# Changing an antibody Fv against a RelE/StbE family toxin

A phenylalanine on a helix offers a broad, nonpolar ring at this binding site, amid acidic side chains and the edge of a strand. It belongs to the target, a bacterial RelE/StbE family addiction module toxin.

Target sequence: MLIIESKRFTDELNSICDFIAKDSINRAIAFQQELKSKLDNIAFMPYLNRKSIKFNDENIRDFIFKGYVIPYLIDDDKIVILGIYKRNLWNK

Starting Fv: VH: EVQLVQSGAEVKKPGSSVKVSCKASGGTFSNFVISWVRQAPGQGLEWMGGILPSSGLTNYAQKFQGRVTITADESTSTAYMELSSLRSEDTAVYYCARKPVREYEGTELVISWGQGTLVTVSS VL: NFMLTQPHSVSESPGKTVTISCTRSSGSIGRRSVYWYQQRPGSAPTTVIYRNDERLSGVPDRFSGSIDSSSNSASLTISGLKTEDEADYYCQSKDDNGEYKVFGGGTKLTVL

Predicted complex (target, then binder):
């Protein structure tokens, strides 16, 4: 399957990385690099992560990474990364 | 243009193993999936498995689970498929193929195939 | 597990239109993309259609792909047949989790 990063995800990730970079530029780079590597794995195992609590859809899954929730949509031969947010800021 | 160049033809005895290589010429395996497909004489295409070289993650067709090992070396842009406990029905042409993991807006999707490697298993 | 069933062979005259079917035995054909491959004798396969109906660069407009949910099948349609279209054609799809690939049995196209 092919991974597509949404604009919302890119904007939210940039905000998170800007916050981390105020403390450590090296930590921000490492965070982004590890996240991208982990997202590529979804191309092999699209359904390994649990069904999204927020969306309640079989084809929307939540990937958990360092306390962040990354919802993604499995649509045909595409995996659309929908966003990234802190787990404790969202209710169902 | 990326070319996938595979190792040469091999003649093997039953019970032995074969290891076929697939090298990306003028390209890389970063952000690509490598698949292995075989074709017995006069028969159709059969998927064997694949690898994501950046992480080393693999998946194998159930038929080949336990006999096939797929590996990759990003530094040399080379993937390998090893098939053990060879039988006469493993006589086939073995192909590698490379497909992107990511789709970028405004870019052309490129899928490359190797030239094939004939493996003959005979007593 | 599932199977993709194709006719063993089809034939048609130059300039005519042919359709090659690809029927999925279980699960919905619409859940996972269908790819189509062309293989001329003595050559490696090439990809002609990806994601059901999208042509790769360099593939003529006379090649088209479609999905029919009611028959649980995909189709490759080749209009304006040319002698150079004579080849074996394979469909391919994935299991419902998108992890395993399955090829159809292949169809030999003869242009007479």
């Amino acid at each position: 399957m092919l991974i597509i990063e949404s604009k919302r995800f890119t904007d939210e990730l940039n905000s998170i990385c800007d916050f981390i970079a105020k403390d450590s530029i090296n930590r921000a780079i490492a965070f982004q690099q590890e996240l991208k590597s982990k997202l590529d794995n979804i191309a092999f195992m699209p359904y390994l992560n649990r069904k999204s609590i927020k969306f309640n859809d079989e084809n929307i899954r939540d990937f958990i990474f360092k306390g962040y929730v990354i919802p993604y949509l499995i649509d045909d031969d595409k995996i659309v990364i929908l966003g990234i947010y802190k787990r404790n800021l969202w209710n169902k | 243009e990326v070319q996938l160049v595979q190792s040469g033809a091999e003649v093997k005895k039953p019970g032995s193993s074969v290891k076929v290589s697939c090298k990306a010429s003028g390209g890389t395996f970063s952000n690509f999936v490598i698949s292995w497909v075989r074709q017995a004489p006069g028969q159709g295409l059969e998927w064997m498995g694949g690898i994501l070289p950046s992480s080393g993650l693999t998946n194998y067709a159930q038929k080949f689970q336990g006999r096939v090992t797929i590996t990759a070396d990003e530094s040399t842009s080379t993937a390998y498929m090893e098939l053990s406990s060879l039988r006469s029905e493993d006589t086939a042409v073995y192909y590698c193929a490379r497909k992107p993991v990511r789709e970028y807006e405004g870019t052309e999707l490129v899928i490359s195939w190797g030239q094939g490697t004939l493996v003959t298993v005979s007593s | 597990n599932f199977m993709l069933t194709q006719p063993h062979s089809v034939s048609e005259s130059p300039g005519k239109t042919v359709t090659i079917s690809c029927t999925r035995s279980s699960g919905s054909i619409g859940r996972r993309s269908v790819y189509w491959y062309q293989q001329r004798p003595g050559s490696a396969p090439t990809t002609v259609i990806y994601r059901n109906d999208e042509r790769l660069s360099g593939v003529p407009d006379r090649f088209s792909g479609s999905i029919d949910s009611s028959s649980n099948s995909a189709s490759l349609t080749i209009s304006g047949l040319k002698t150079e279209d004579e080849a074996d054609y394979y469909c391919q799809s994935k299991d419902d989790n998108g992890e395993y690939k399955v090829f159809g049995g292949g169809t030999k196209l003869t242009v007479l």

Every structure and outcome here is a computed view of the interface, and none is a laboratory measurement. Binder residues are marked heavy or light and numbered sequentially along each chain; unmarked residues are the target's. Each variant is made from, and compared with, the current lead, the best design up to that point.

## Heavy Ser54Arg

What happens when arginine replaces this CDR-H2 serine?

Prediction: The variant is a better predicted binder and becomes the current lead. The serine only grazes Asp40, whereas the long, positive arginine forms a salt bridge with it. That pairing probably explains the gain, though other contacts also rearrange, with heavy Val101 losing its backbone hydrogen bond to Ile3.

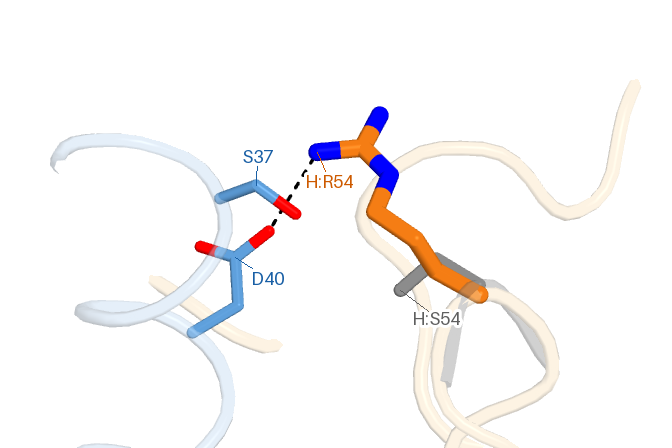
Heavy Ser54Arg near Ser37 and Asp40, with the old binder laid onto the new pose, the old side chain gray, the new one orange and target residues blue. Dashes in these pictures mark polar contacts in a single prediction; some don't hold up in repeat predictions, and the text doesn't count them.

## Heavy Ser55Thr

How does threonine fare at the next position?

Prediction: The modelled interaction gets weaker, so serine stays. Both residues hydrogen-bond to Asn41, and threonine, with its extra methyl group, also rests against it. These contacts do not explain the loss.

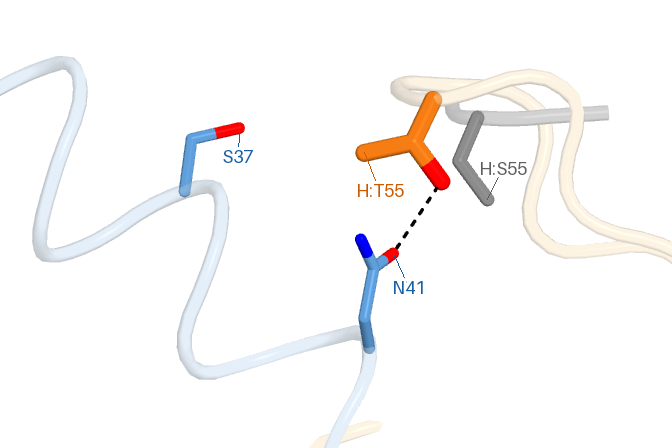
Heavy Ser55Thr beside target Ser37 and Asn41.

## Heavy Leu52Phe

What does an aromatic ring do here in CDR-H2?

Prediction: Predicted binding is about the same, and the change is not kept. Leucine lies against Asp40 and Phe44, and phenylalanine reaches Asn41 as well. Heavy Arg54 gains hydrogen bonding to Ser37 while heavy Arg102 loses touch with Leu39, for no clear net benefit.

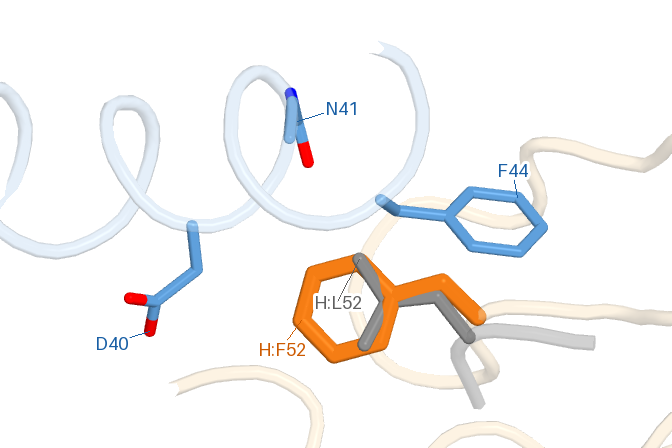
Heavy Leu52Phe with target Asp40, Asn41 and Phe44.

## Heavy Glu103Leu

What if leucine replaces this CDR-H3 glutamate?

Prediction: This is a poorer predicted binder, and glutamate remains. Leucine preserves the contact with Leu2 and the backbone pairing with Ile3, but gives up glutamate's hydrogen bonding and packing with Met1. Heavy Val101 also trades Ala43 and Phe44 for Ile3. A nonpolar side chain may seat this loop less well along the target's strand.

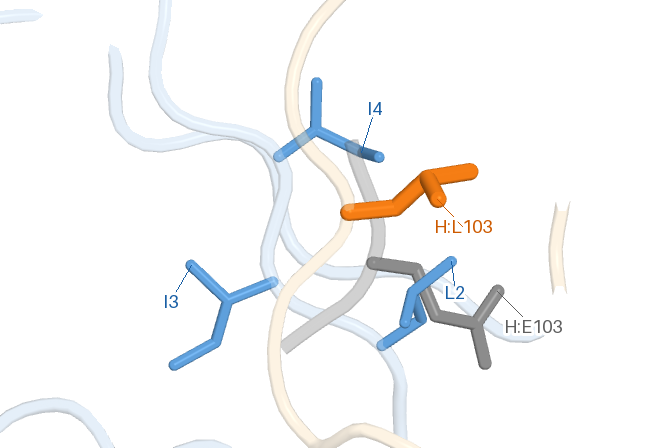
Heavy Glu103Leu near target Leu2, Ile3 and Ile4, with the old binder laid onto the new pose.

## Light Ser33Lys

How does a lysine affect CDR-L1?

Prediction: The modelled interaction is essentially unchanged, so serine is retained. The backbone hydrogen bond and packing with Asp77 persist, but serine's side-chain bond disappears, as does the bond from light Arg32 to the Asp76 backbone. Lysine forms no salt bridge despite the nearby acid.

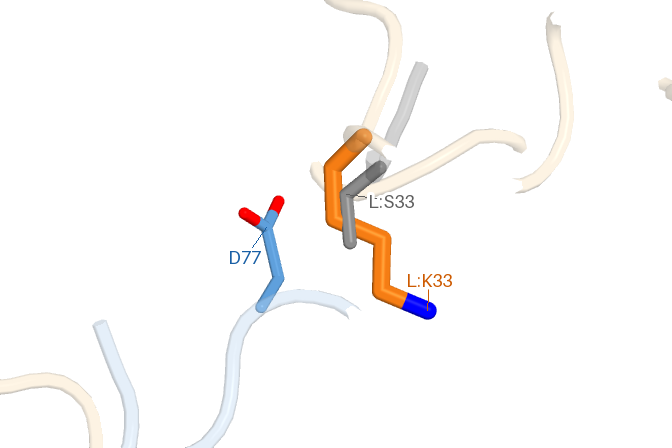
Light Ser33Lys beside target Asp77.

## Heavy Val33Trp

What follows from putting tryptophan in CDR-H1?

Prediction: Predicted binding is far weaker, and the variant is dropped. Valine sits against Phe44, but with tryptophan the binder cannot be placed reliably, so its contacts are unknown. The rigid double ring may be too bulky for this spot.

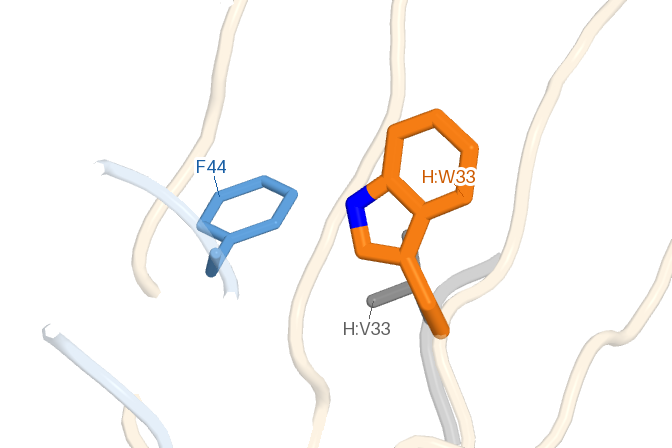
Heavy Val33Trp near target Phe44, with the variant laid onto the earlier design's pose.

## Heavy Leu52Ile

How does isoleucine compare with its isomer in CDR-H2?

Prediction: The modelled interaction gets stronger, and this change joins heavy Arg54 in the current lead. Isoleucine keeps Asp40 and Phe44 and adds Asn41, while heavy Val101 leaves Ala43 and Phe44 and regains its backbone bond to Ile3. Phenylalanine reaches the same helix residues without benefit, so the advantage may lie in isoleucine's compact shape, branched close to the backbone.

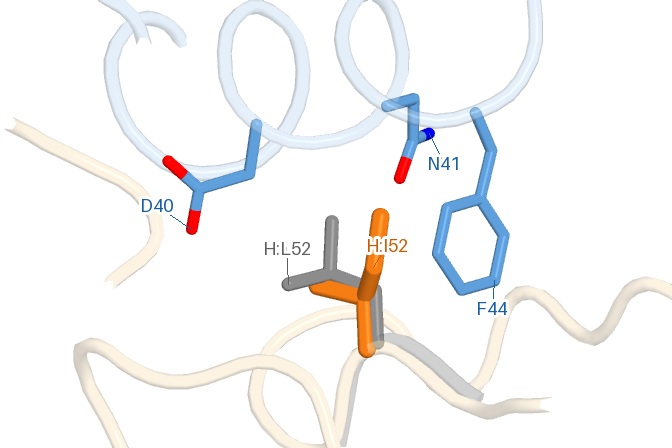
Heavy Leu52Ile near target Asp40, Asn41 and Phe44, with the old binder laid onto the new pose.

## Heavy Leu57His

What does histidine do farther along CDR-H2?

Prediction: It makes a much poorer predicted binder and is discarded. Leucine touches Asn41, Phe44 and Met45; histidine loses Met45, and heavy Arg54 loses Lys36. A polar ring plausibly suits this largely nonpolar patch badly.

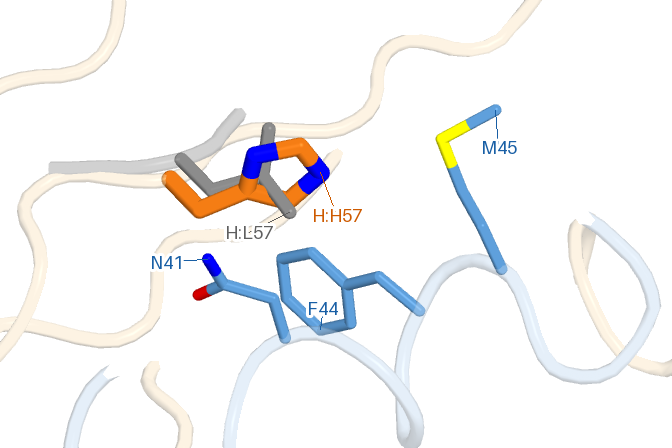
Heavy Leu57His with target Asn41, Phe44 and Met45.

## Heavy Arg102His + light Arg32Leu

What happens when arginines in CDR-H3 and CDR-L1 are replaced together?

Prediction: The modelled interaction gets far weaker, and the current lead stands. Heavy His102 still touches Ile3 and hydrogen-bonds to Asp40, but lacks arginine's salt bridges to Glu5 and Asp40 and its hold on Lys36. Light Leu32 meets Asp77, giving up Met1 and the hydrogen bonds to Tyr47 and the Asp76 backbone. The binder also shifts on the target, and neither change can be blamed alone.

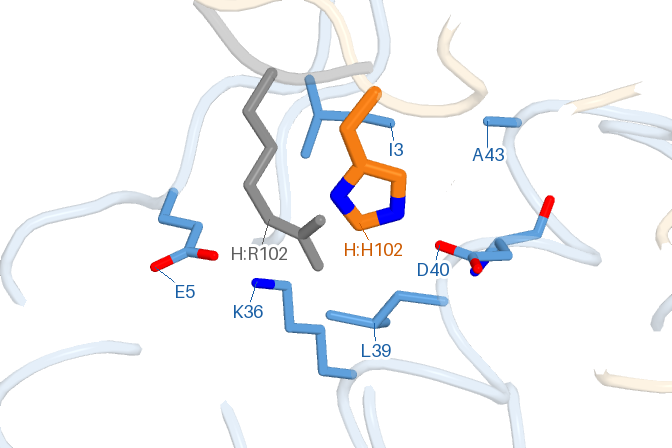
Heavy Arg102His among target Ile3, Glu5, Lys36, Leu39, Asp40 and Ala43.

## Heavy Leu57Ala + heavy Arg102Trp

What comes of pairing alanine in CDR-H2 with tryptophan in CDR-H3?

Prediction: Predicted binding is stronger, and both changes enter the current lead. Heavy Trp102 gives up the salt bridges but lies against Ile3, Glu5, Lys36, Leu39 and Ile81, and hydrogen-bonds to Asp40. Heavy Ala57 retains Phe44 while losing Asn41 and Met45. Burying the broad ring between helix and strands may outweigh the losses, though neither change is tested alone.

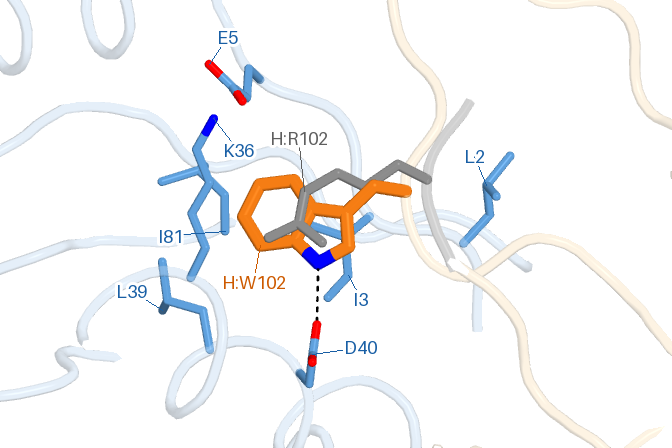
Heavy Arg102Trp among target Leu2, Ile3, Glu5, Lys36, Leu39, Asp40 and Ile81.

## Heavy Ala57Gly + light Glu99Asp

What if residues in CDR-H2 and CDR-L3 each lose a carbon?

Prediction: The result is a poorer predicted binder, so neither change is kept. Heavy Ala57 rests on Phe44 and light Glu99 on Met45, whereas their replacements only skim that surface. Shorter reach at either position, or glycine's flexibility, could be responsible.

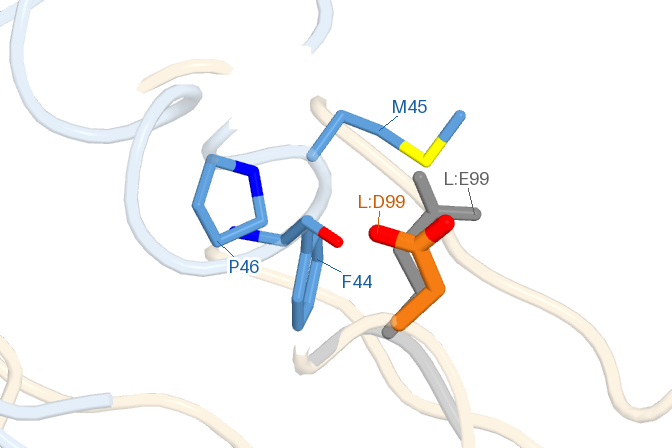
Light Glu99Asp near target Phe44, Met45 and Pro46.

## Heavy Glu103Ile + light Glu99Lys

How does the design respond to replacing a glutamate in both CDR-H3 and CDR-L3?

Prediction: Predicted binding is weaker, and both glutamates stay. Heavy Ile103 keeps the Leu2 and Ile3 contacts, adding Ile4 and a backbone bond to Glu5. Light Lys99, however, scarcely reaches Met45, and light-chain packing against Met1, Tyr47 and Lys78 is lost. Those losses may outweigh the longer strand pairing, but the two changes cannot be separated.

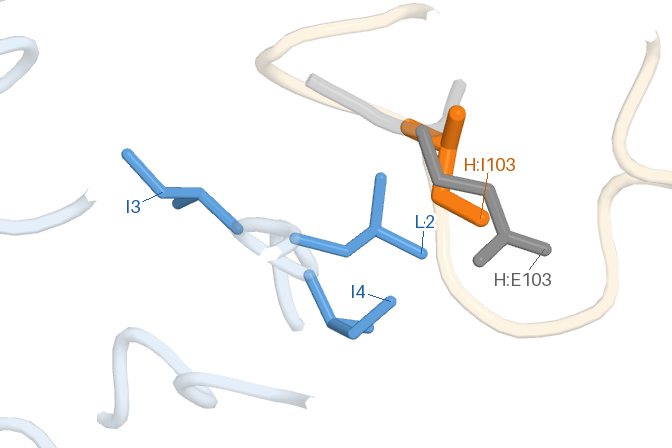
Heavy Glu103Ile alongside target Leu2, Ile3 and Ile4.

## Heavy Arg54Leu + light Arg32Lys

What do leucine in CDR-H2 and lysine in CDR-L1 do together?

Prediction: The modelled interaction gets much weaker, and the pair is set aside. In the current lead, heavy Arg54 bridges to Asp40, while light Arg32 touches Met1 and bonds to Tyr47 and the Asp76 backbone. The variant yields no dependable structure of the complex. Leucine cannot form a salt bridge, and lysine offers fewer hydrogen-bonding options than arginine, so either might contribute.

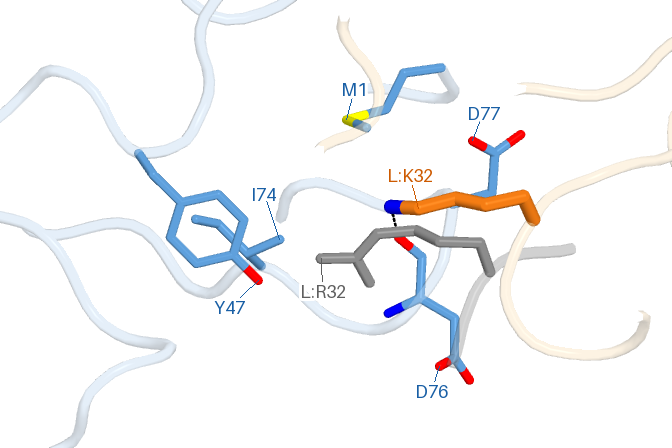
Light Arg32Lys with target Met1, Tyr47, Ile74, Asp76 and Asp77.

## Heavy Val33Met

How does methionine fare in CDR-H1?

Prediction: Predicted binding holds about level, and valine stays. Both side chains lean on Phe44. Flexible methionine may adapt where tryptophan cannot, but its length finds no new partner.

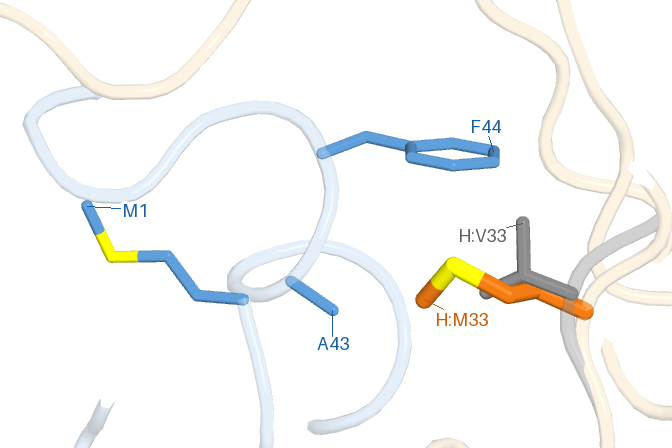
Heavy Val33Met near target Met1, Ala43 and Phe44.

## Heavy Arg54Ser

What happens when the original serine returns to CDR-H2?

Prediction: The variant is a poorer predicted binder, so arginine remains. Serine hydrogen-bonds to Asp40 in place of the salt bridge. This isolated reversal suggests that the charge pairing still matters after the surrounding changes.

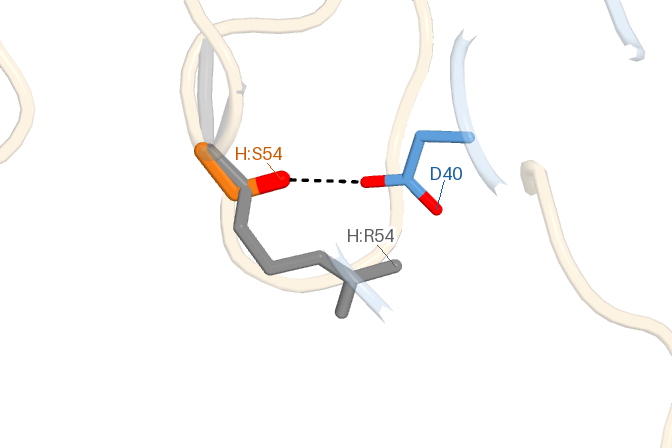
Heavy Arg54Ser beside target Asp40.

## Light Ser33Phe + light Tyr35Val

What if two hydroxyl-bearing CDR-L1 residues turn nonpolar?

Prediction: Predicted binding is much weaker, and the current lead is unchanged. Light Phe33 touches Asp76 and Asp77 but loses serine's backbone hydrogen bond to Asp76. Light Val35 has no lasting contact, whereas tyrosine both touches and hydrogen-bonds to Asp77. Depriving this acidic loop of polar partners is a likely cause, with each change's share unknown.

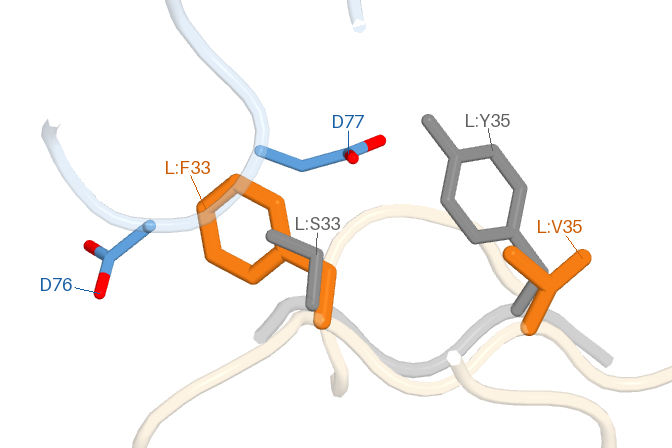
Light Ser33Phe + light Tyr35Val near target Asp76 and Asp77.

## Heavy Leu52Ile + heavy Ser54Arg + heavy Leu57Ala + heavy Arg102Trp

The best design overall carries these four changes and the original light chain. It is a far better predicted binder than the starting Fv, and its interface is modelled with confidence.

Final Fv: VH: EVQLVQSGAEVKKPGSSVKVSCKASGGTFSNFVISWVRQAPGQGLEWMGGIIPRSGATNYAQKFQGRVTITADESTSTAYMELSSLRSEDTAVYYCARKPVWEYEGTELVISWGQGTLVTVSS VL: NFMLTQPHSVSESPGKTVTISCTRSSGSIGRRSVYWYQQRPGSAPTTVIYRNDERLSGVPDRFSGSIDSSSNSASLTISGLKTEDEADYYCQSKDDNGEYKVFGGGTKLTVL

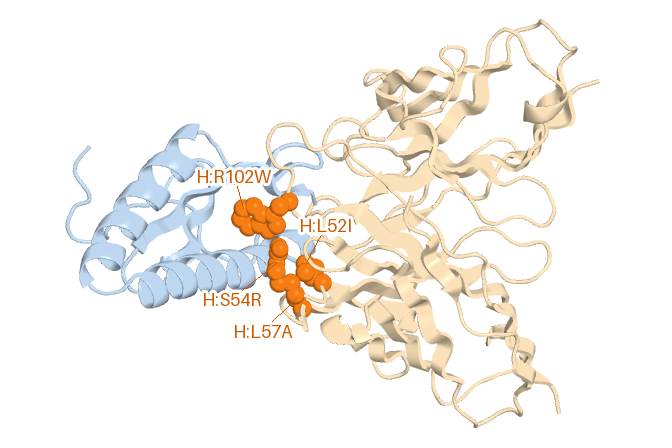
The whole final complex, with the target pale blue, the binder pale orange and side chains that differ from the start as orange spheres.

## What does this target want from a binder?

Along the helix, the predictions favor a positive partner for Asp40, supplied by heavy Arg54, and modest nonpolar side chains around Phe44: isoleucine at heavy 52, valine or methionine at heavy 33, and alanine at heavy 57. Between helix and strands they favor heavy Trp102, which combines broad packing with a hydrogen bond to Asp40. The support for that tryptophan and the alanine applies only to the pair.

Heavy Val101 and heavy Glu103 pair with the Ile3 backbone. The acidic loop at Asp76 and Asp77 takes hydrogen bonds from light Arg32, light Ser33 and light Tyr35, and salt bridges from heavy Lys99 and light Lys94.

The predictions disfavor tryptophan at heavy 33, histidine at heavy 57, threonine at heavy 55, leucine at heavy 103 and loss of heavy Arg54. On the less direct evidence of paired changes, they also favor keeping light Glu99 against Met45 and leaving the polar contacts of CDR-L1 intact.